Interviewer: A glycine sits just past the end of a helix on our target, a DinB-like domain-containing protein from Actinomycetes. The target sequence is: MSTSYKDLLVESFDRINDELPEQLSNLIGEQLLWRPTADANSIGWLVWHIARCEDAQMAALTGTDEVYSNGWQEKLDLPYDKADIGYGHSSEQVDAFDVMDSQVLLDYYAAVYKQTKQILDGLSEEDLGKVIPNDPYEATVGVRIVSILNDITQHFGQIAYVRGMQAA

The starting binder is a nanobody, numbered sequentially rather than by an antibody scheme: EVQLVESGGGLVQAGESLRLSCAASGSISDSLYLGWYRQPPGKQREGVAAIIVGGIEQYAESVKGRFAISKANAKNTVYLQMNSLRPEDTAVYYCKVAAFGITYWGQGTQVTVSS

Co-folded model of the target and the binder:
């Protein structure tokens, strides 16, 4: 039996969920907030951004409510609007990120991942091939999900890079 | 273009039941999300119940065990059965249907529960 298109999407999200806790292993609050330069992001901000991007974009694609709206905005208590996913944040906005508990960030991402898995389990291969109505690039559902993966994978790599710089 | 029309609202006493209907002008069989929201007086709209992709039902904690969502694809209709109603359930109830980046809302139906 060949690996399906959907199986590859699921595998990719599974890898991020499995590996993210390891990247934050043994980090304390000051390490979460540390920035290599005034124009760089912190590890804490990157984890939040990854979770927000997956949450908001999967919700927008499928019409479900964001996990963020179900108590997580209040738990994280960040000085950002509820619709904010961090795109285009200034240096001052990144500096305002002040979550010092890596476990609350990981718990939020785990909740987002759980919803992503439920959505993917419910999508058929036929659904993944459908063109999204009014999409300016005529993207299919599957291609839009790949775009989400591409974005969060890039930020995951940035976490590893910042962590390496911090350990030096 | 899909239009949604809610019906079945009204004035009832606490402890009574109501069944809301949301009739869609087009097919809902390809929908990823079918949901009910409510807006209590002076408050923001909040989610009540939903059927998401894969047929999974979701409920707000305040209504679990009292409300039940269902659908009839052949009738293009979503239902909300509301049992053991309380004054705090008083709100305008809205139907939402969504698929792949497109969302439709109904105009709402008033539910008033007197103590």
């Amino acid at each position: 039996m060949s690996t399906s298109y959907k199986d590859l999407l699921v595998e990719s999200f599974d890898r991020i969920n499995d590996e993210l806790p390891e990247q934050l292993s043994n980090l304390i609050g000051e390490q979460l907030l540390w920035r290599p330069t005034a124009d760089a992001n912190s590890i804490g901000w990157l984890v939040w951004h990854i979770a927000r991007c997956e949450d908001a974009q999967m919700a927008a694609l499928t019409g479900t409510d964001e996990v963020y709206s179900n108590g997580w905005q209040e738990k994280l208590d960040l000085p950002y609007d509820k619709a904010d996913i961090g795109y285009g944040h200034s240096s001052e906005q990144v500096d305002a990120f002040d979550v010092m508990d890596s476990q609350v960030l990981l718990d939020y991402y785990a909740a987002v991942y759980k919803q992503t898995k439920q959505i993917l389990d419910g999508l058929s291969e036929e659904d993944l091939g459908k063109v999204i109505p009014n999409d300016p690039y005529e993207a299919t559902v599957g291609v839009r999900i790949v775009s989400i993966l591409n974005d969060i994978t890039q930020h995951f790599g940035q976490i590893a890079y910042v962590r390496g710089m911090q350990a030096a | 273009e899909v239009q949604l029309v809610e019906s079945g609202g009204g004035l009832v006493q606490a402890g009574e039941s109501l069944r809301l209907s949301c009739a869609a002008s087009g097919s809902i069989s390809d929908s990823l999300y079918l949901g009910w929201y409510r807006q209590p007086p002076g408050k923001q709209r909040e989610g009540v119940a939903a059927i998401i992709v894969g047929g999974i039902e979701q409920y707000a904690e305040s209504v679990k065990g009292r409300f039940a969502i269902s659908k009839a694809n052949a009738k293009n209709t979503v239902y909300l059965q509301m049992n053991s109603l309380r004054p705090e359930d008083t709100a305008v109830y809205y139907c939402k249907v969504a698929a792949f980046g497109i969302t439709y809302w109904g105009q709402g139906t008033q539910v008033t529960v007197s103590s």

How does it meet that glycine?

Designer: The binder's Y33 lies against it, at G63, and K96 hydrogen-bonds to its backbone. All structures and binding effects here are computed, not measured. Each mutant is compared with the baseline, the best design so far.

Interviewer: Take binder edits L32Q and F100P. L32 touches target T62, while F100 contacts L123, D127 and V141 and makes a backbone hydrogen bond with L61.

Designer: This mutant is expected to be a much weaker binder, with no reliable pose. Proline lacks both the aromatic ring and the backbone NH, and glutamine adds polarity, so either could be responsible.

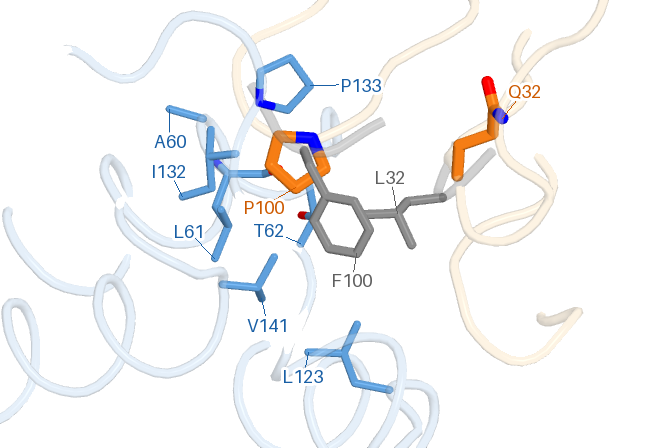
F100P and L32Q overlaid on the baseline pose near target L61, T62 and L123, with old side chains gray, new ones orange and target residues blue. Dashes in these pictures mark polar contacts in a single prediction; the text follows the consensus of the predictions, so the two can differ.

Interviewer: What about Y33F and I56T? Y33 covers target G63 and T64, and I56 meets Q118.

Designer: We expect a stronger binder, and both edits enter the baseline. F33 keeps those contacts, and T56 only grazes Q118. The binder's I52 now reaches Q118, and its Q58 hydrogen-bonds to Q115 and Q118, perhaps offsetting the loss of the backbone bonds to L61 and F100's contact with D127.

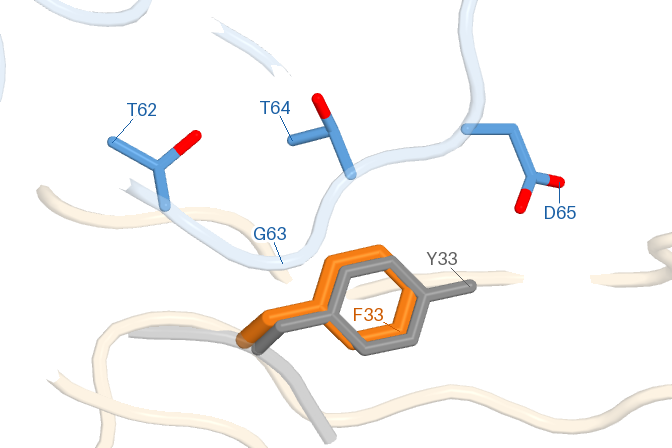
Y33F beside target G63 and T64.

Interviewer: In CDR2, V53 rests on target I119, G122 and L123, and G54 skims G122. What do V53H and G54L do?

Designer: A far weaker binder is expected. No dependable pose emerges, possibly because two larger side chains crowd the target helix.

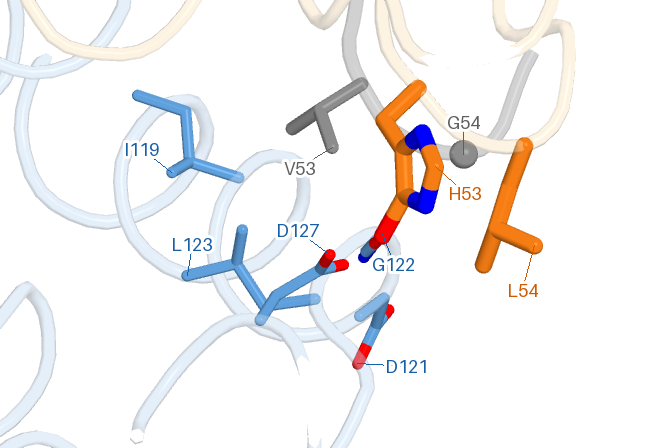
V53H and G54L near target I119, G122 and L123.

Interviewer: And L32V with G101F? L32 touches target T62, and G101 hardly reaches A60 and L61.

Designer: The pair is expected to make a stronger binder, so both stay. V32 still meets T62. F101 nestles against A60, L61, I132 and R144 and regains the backbone bond to L61. Its ring plausibly covers nonpolar surface that glycine leaves bare, though V32 may contribute too.

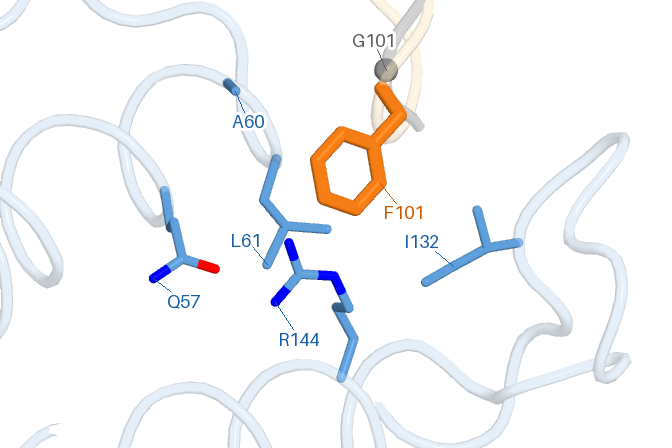
G101F among target A60, L61, I132 and R144.

Interviewer: Suppose V32L and F101M follow, altering those same contacts with T62 and the patch around L61.

Designer: That is expected to be a much weaker binder. L32 touches T62, and M101 keeps L61 and I132 but misses A60 and R144. A salt bridge from binder K96 to target D65 also goes. Flexible methionine may fill the patch less well than a ring.

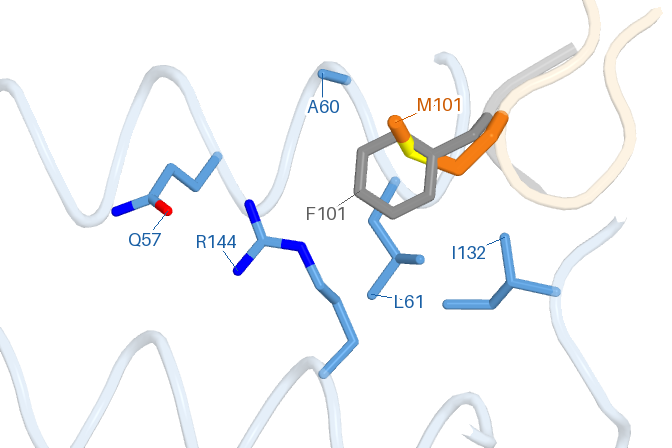
F101M near target L61, I132 and R144.

Interviewer: How about S31L and T56I, where neither old residue has a lasting target contact?

Designer: Binding is expected to be about the same, and the baseline stands. L31 finds no stable partner and I56 just brushes Q118, which suggests both are peripheral.

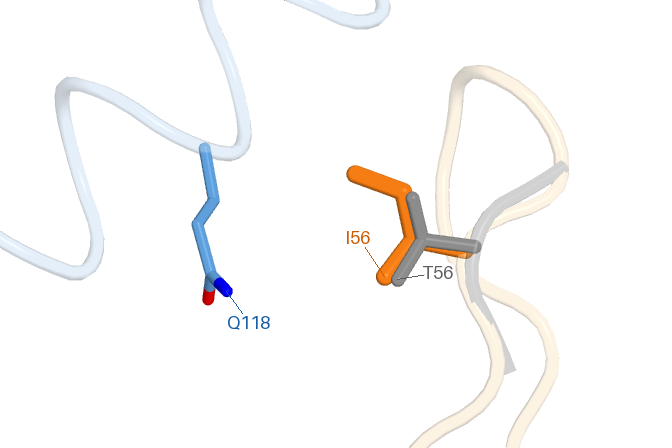
T56I beside target Q118.

Interviewer: Consider F33W and F101Y. F33 lies on target G63 and T64, and F101 on A60, L61, I132 and R144.

Designer: Here the expectation is a much weaker binder. Both rings keep the same partners, so the contacts don't explain it. Extra bulk or a poorly accommodated hydroxyl might.

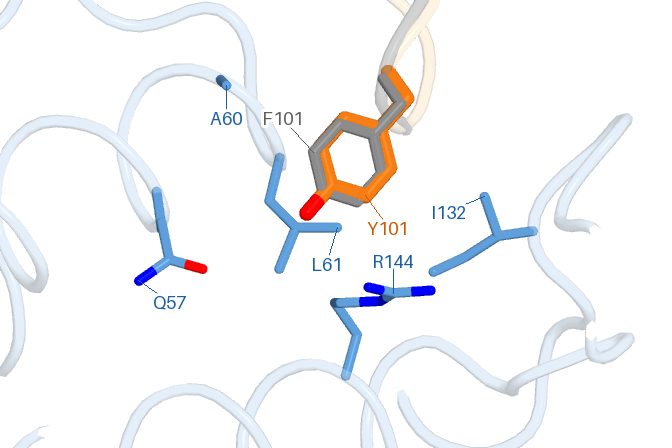
F101Y among target A60, L61, I132 and R144.

Interviewer: What of F33V with I52F? Both old residues touch target T64, and F33 also covers G63.

Designer: It is expected to bind far more weakly. F52 extends to Q115 and I119, and binder A98 meets G63, but V33 retains only T64. A ring at 52 apparently cannot replace one at 33, or causes trouble itself.

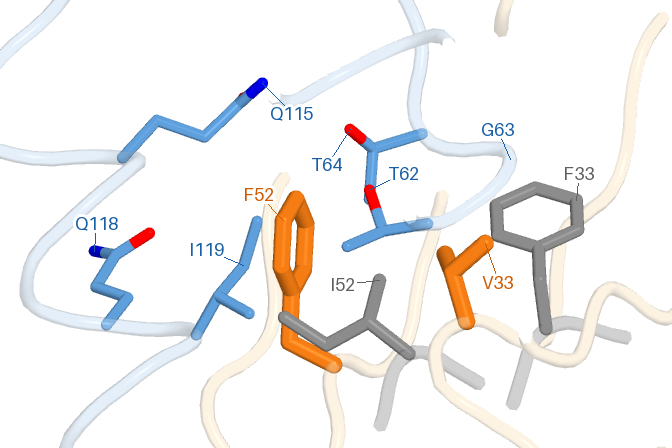
F33V and I52F near target G63, T64, Q115 and I119.

Interviewer: Then F33L and G54D, changing the ring over target G63 and T64 and the glycine skimming G122?

Designer: A much weaker binder is expected. L33 keeps both contacts, D54 meets Q118 and F100 reaches K130, but the binder loses Q58's bond to Q118 and K96's salt bridge to D65. Leucine may fit the loop less snugly, or aspartate may unsettle CDR2.

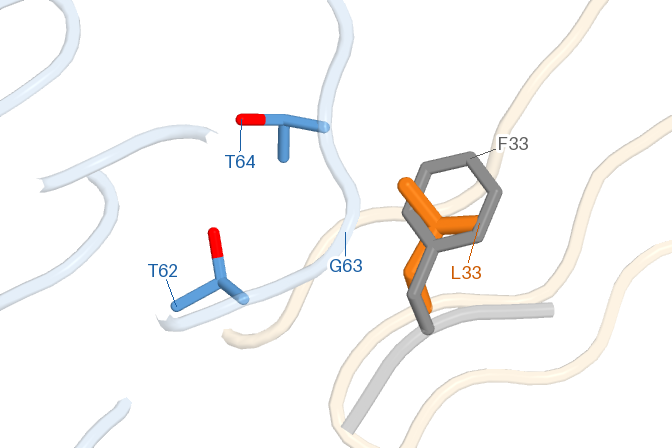
F33L beside target G63 and T64.

Interviewer: Take S31L with A99Y. S31 has no regular partner, and A99 only grazes target L61.

Designer: This mutant is expected to be a stronger binder, and both edits carry forward. Y99 leans on P133, and aromatic rings often pair well with proline. L31 still has no stable contact and was in the neutral pair earlier, so tyrosine is the likelier contributor. The gain comes despite losing the K96 salt bridge.

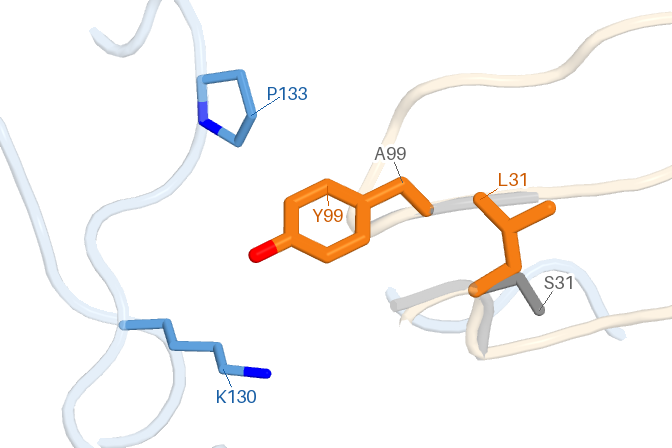
A99Y and S31L, with target K130 and P133.

Interviewer: And G54Y with K96L? G54 skims target G122, and K96 hydrogen-bonds to the G63 backbone.

Designer: We expect a far weaker binder, and the pose is uncertain. Leucine's side chain cannot donate that bond, and tyrosine may be too large for position 54.

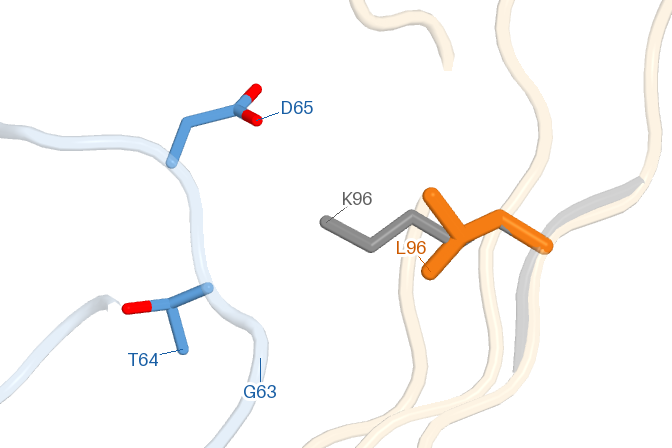
K96L overlaid on the baseline pose near target G63, T64 and D65.

Interviewer: What happens with F33A and Y99T, replacing the rings on target G63 and T64 and on P133?

Designer: The result is expected to be a much weaker binder. A33 scarcely reaches T62 and G63, T99 merely brushes L61, and Q58 loses its bond to Q118. F100 gains K130, but that probably cannot replace two rings' worth of buried surface.

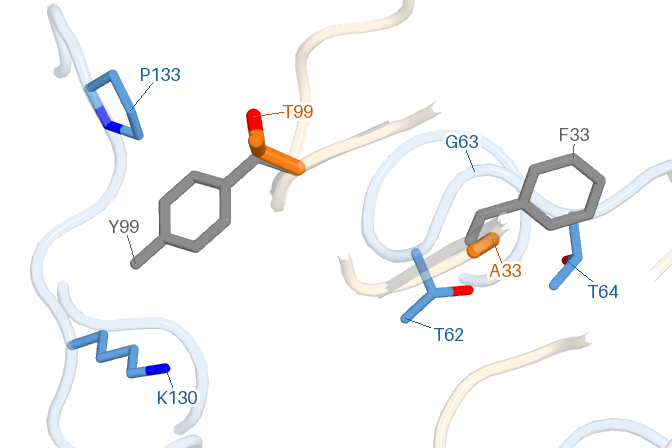
F33A and Y99T near target G63, T64 and P133.

Interviewer: How do K96N and Y99Q fare? K96 bonds to the target's G63 backbone, and Y99 rests on P133.

Designer: Much weaker binding is expected, with no trustworthy pose. Asparagine may be too short to reach G63, and glutamine offers proline no aromatic face.

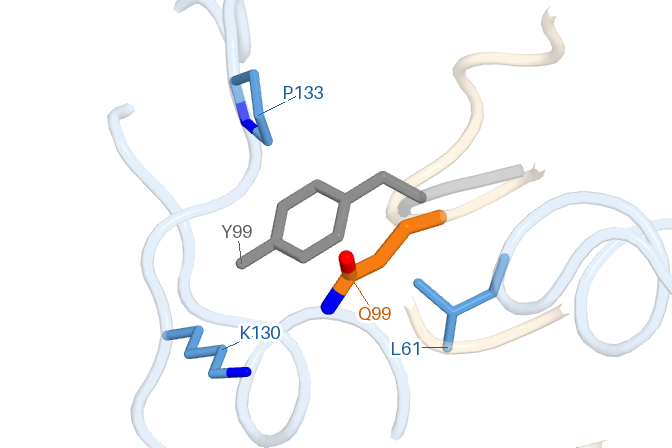
Y99Q near target L61, K130 and P133.

Interviewer: Consider V32S and V53L. V32 touches target T62, and V53 meets I119, G122 and L123.

Designer: That mutant is expected to be a far weaker binder. S32 keeps T62 and adds a hydrogen bond to its backbone. L53 trades I119 for T62, and Q58 loses its bond to Q118, so the longer leucine may displace CDR2.

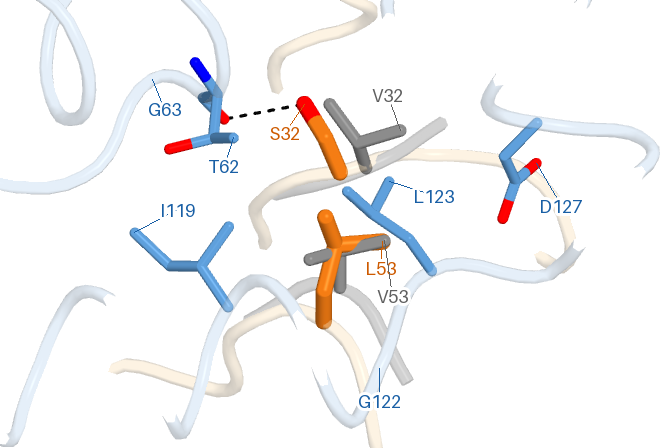
V53L and V32S near target T62, I119, G122 and L123.

Interviewer: And V32S with I102V, where the old residues touch target T62 and P133, respectively?

Designer: It too is expected to be a much weaker binder. S32 again bonds to the T62 backbone, but both V102 and Y99 lose P133. That loss may matter, as may serine's polarity, since V32S is never tested alone.

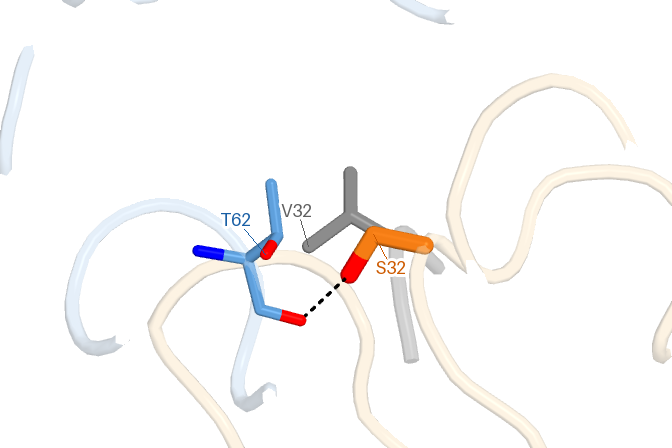
V32S beside target T62.

Interviewer: Which design comes out best overall?

Designer: The one carrying S31L, L32V, Y33F, I56T, A99Y and G101F. It has a confidently modelled interface and is expected to be a much stronger binder than the start. Its sequence is: EVQLVESGGGLVQAGESLRLSCAASGSISDLVFLGWYRQPPGKQREGVAAIIVGGTEQYAESVKGRFAISKANAKNTVYLQMNSLRPEDTAVYYCKVAYFFITYWGQGTQVTVSS

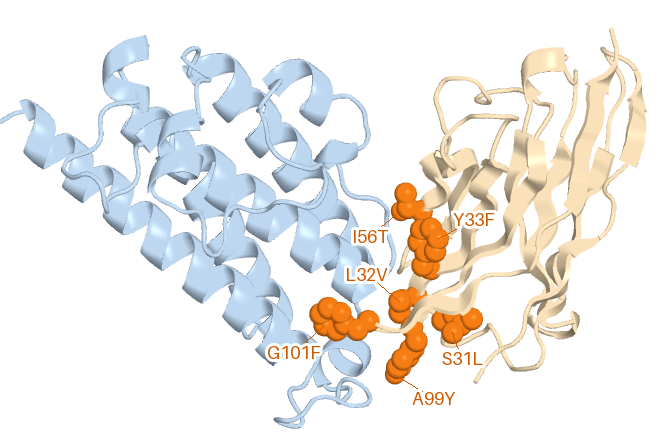
The final complex, with the target pale blue, the binder pale orange and side chains that differ from the start as orange spheres.

Interviewer: So what does this target want from a binder?

Designer: The predictions favor aromatic cover from CDR3: F101 on the target's A60, L61, I132 and R144, F100 on L61, L123, D127 and V141, and Y99 alongside I102 on P133. They also favor phenylalanine at binder position 33, over G63 and T64, and compact valines at 32, against T62, and at 53, against the helix around G122.

In the modelled interface, the binder's polar anchors are K96 to the G63 backbone, Y37 to D65, and Q58 to Q115 and Q118. Positions 31 and 56 look tolerant.

The predictions argue against enlarging V53 or G54, replacing K96 or the rings in the best design, shortening I102, or making position 32 polar. Since the edits come in pairs, those cautions are firmer for the combinations than for any single residue.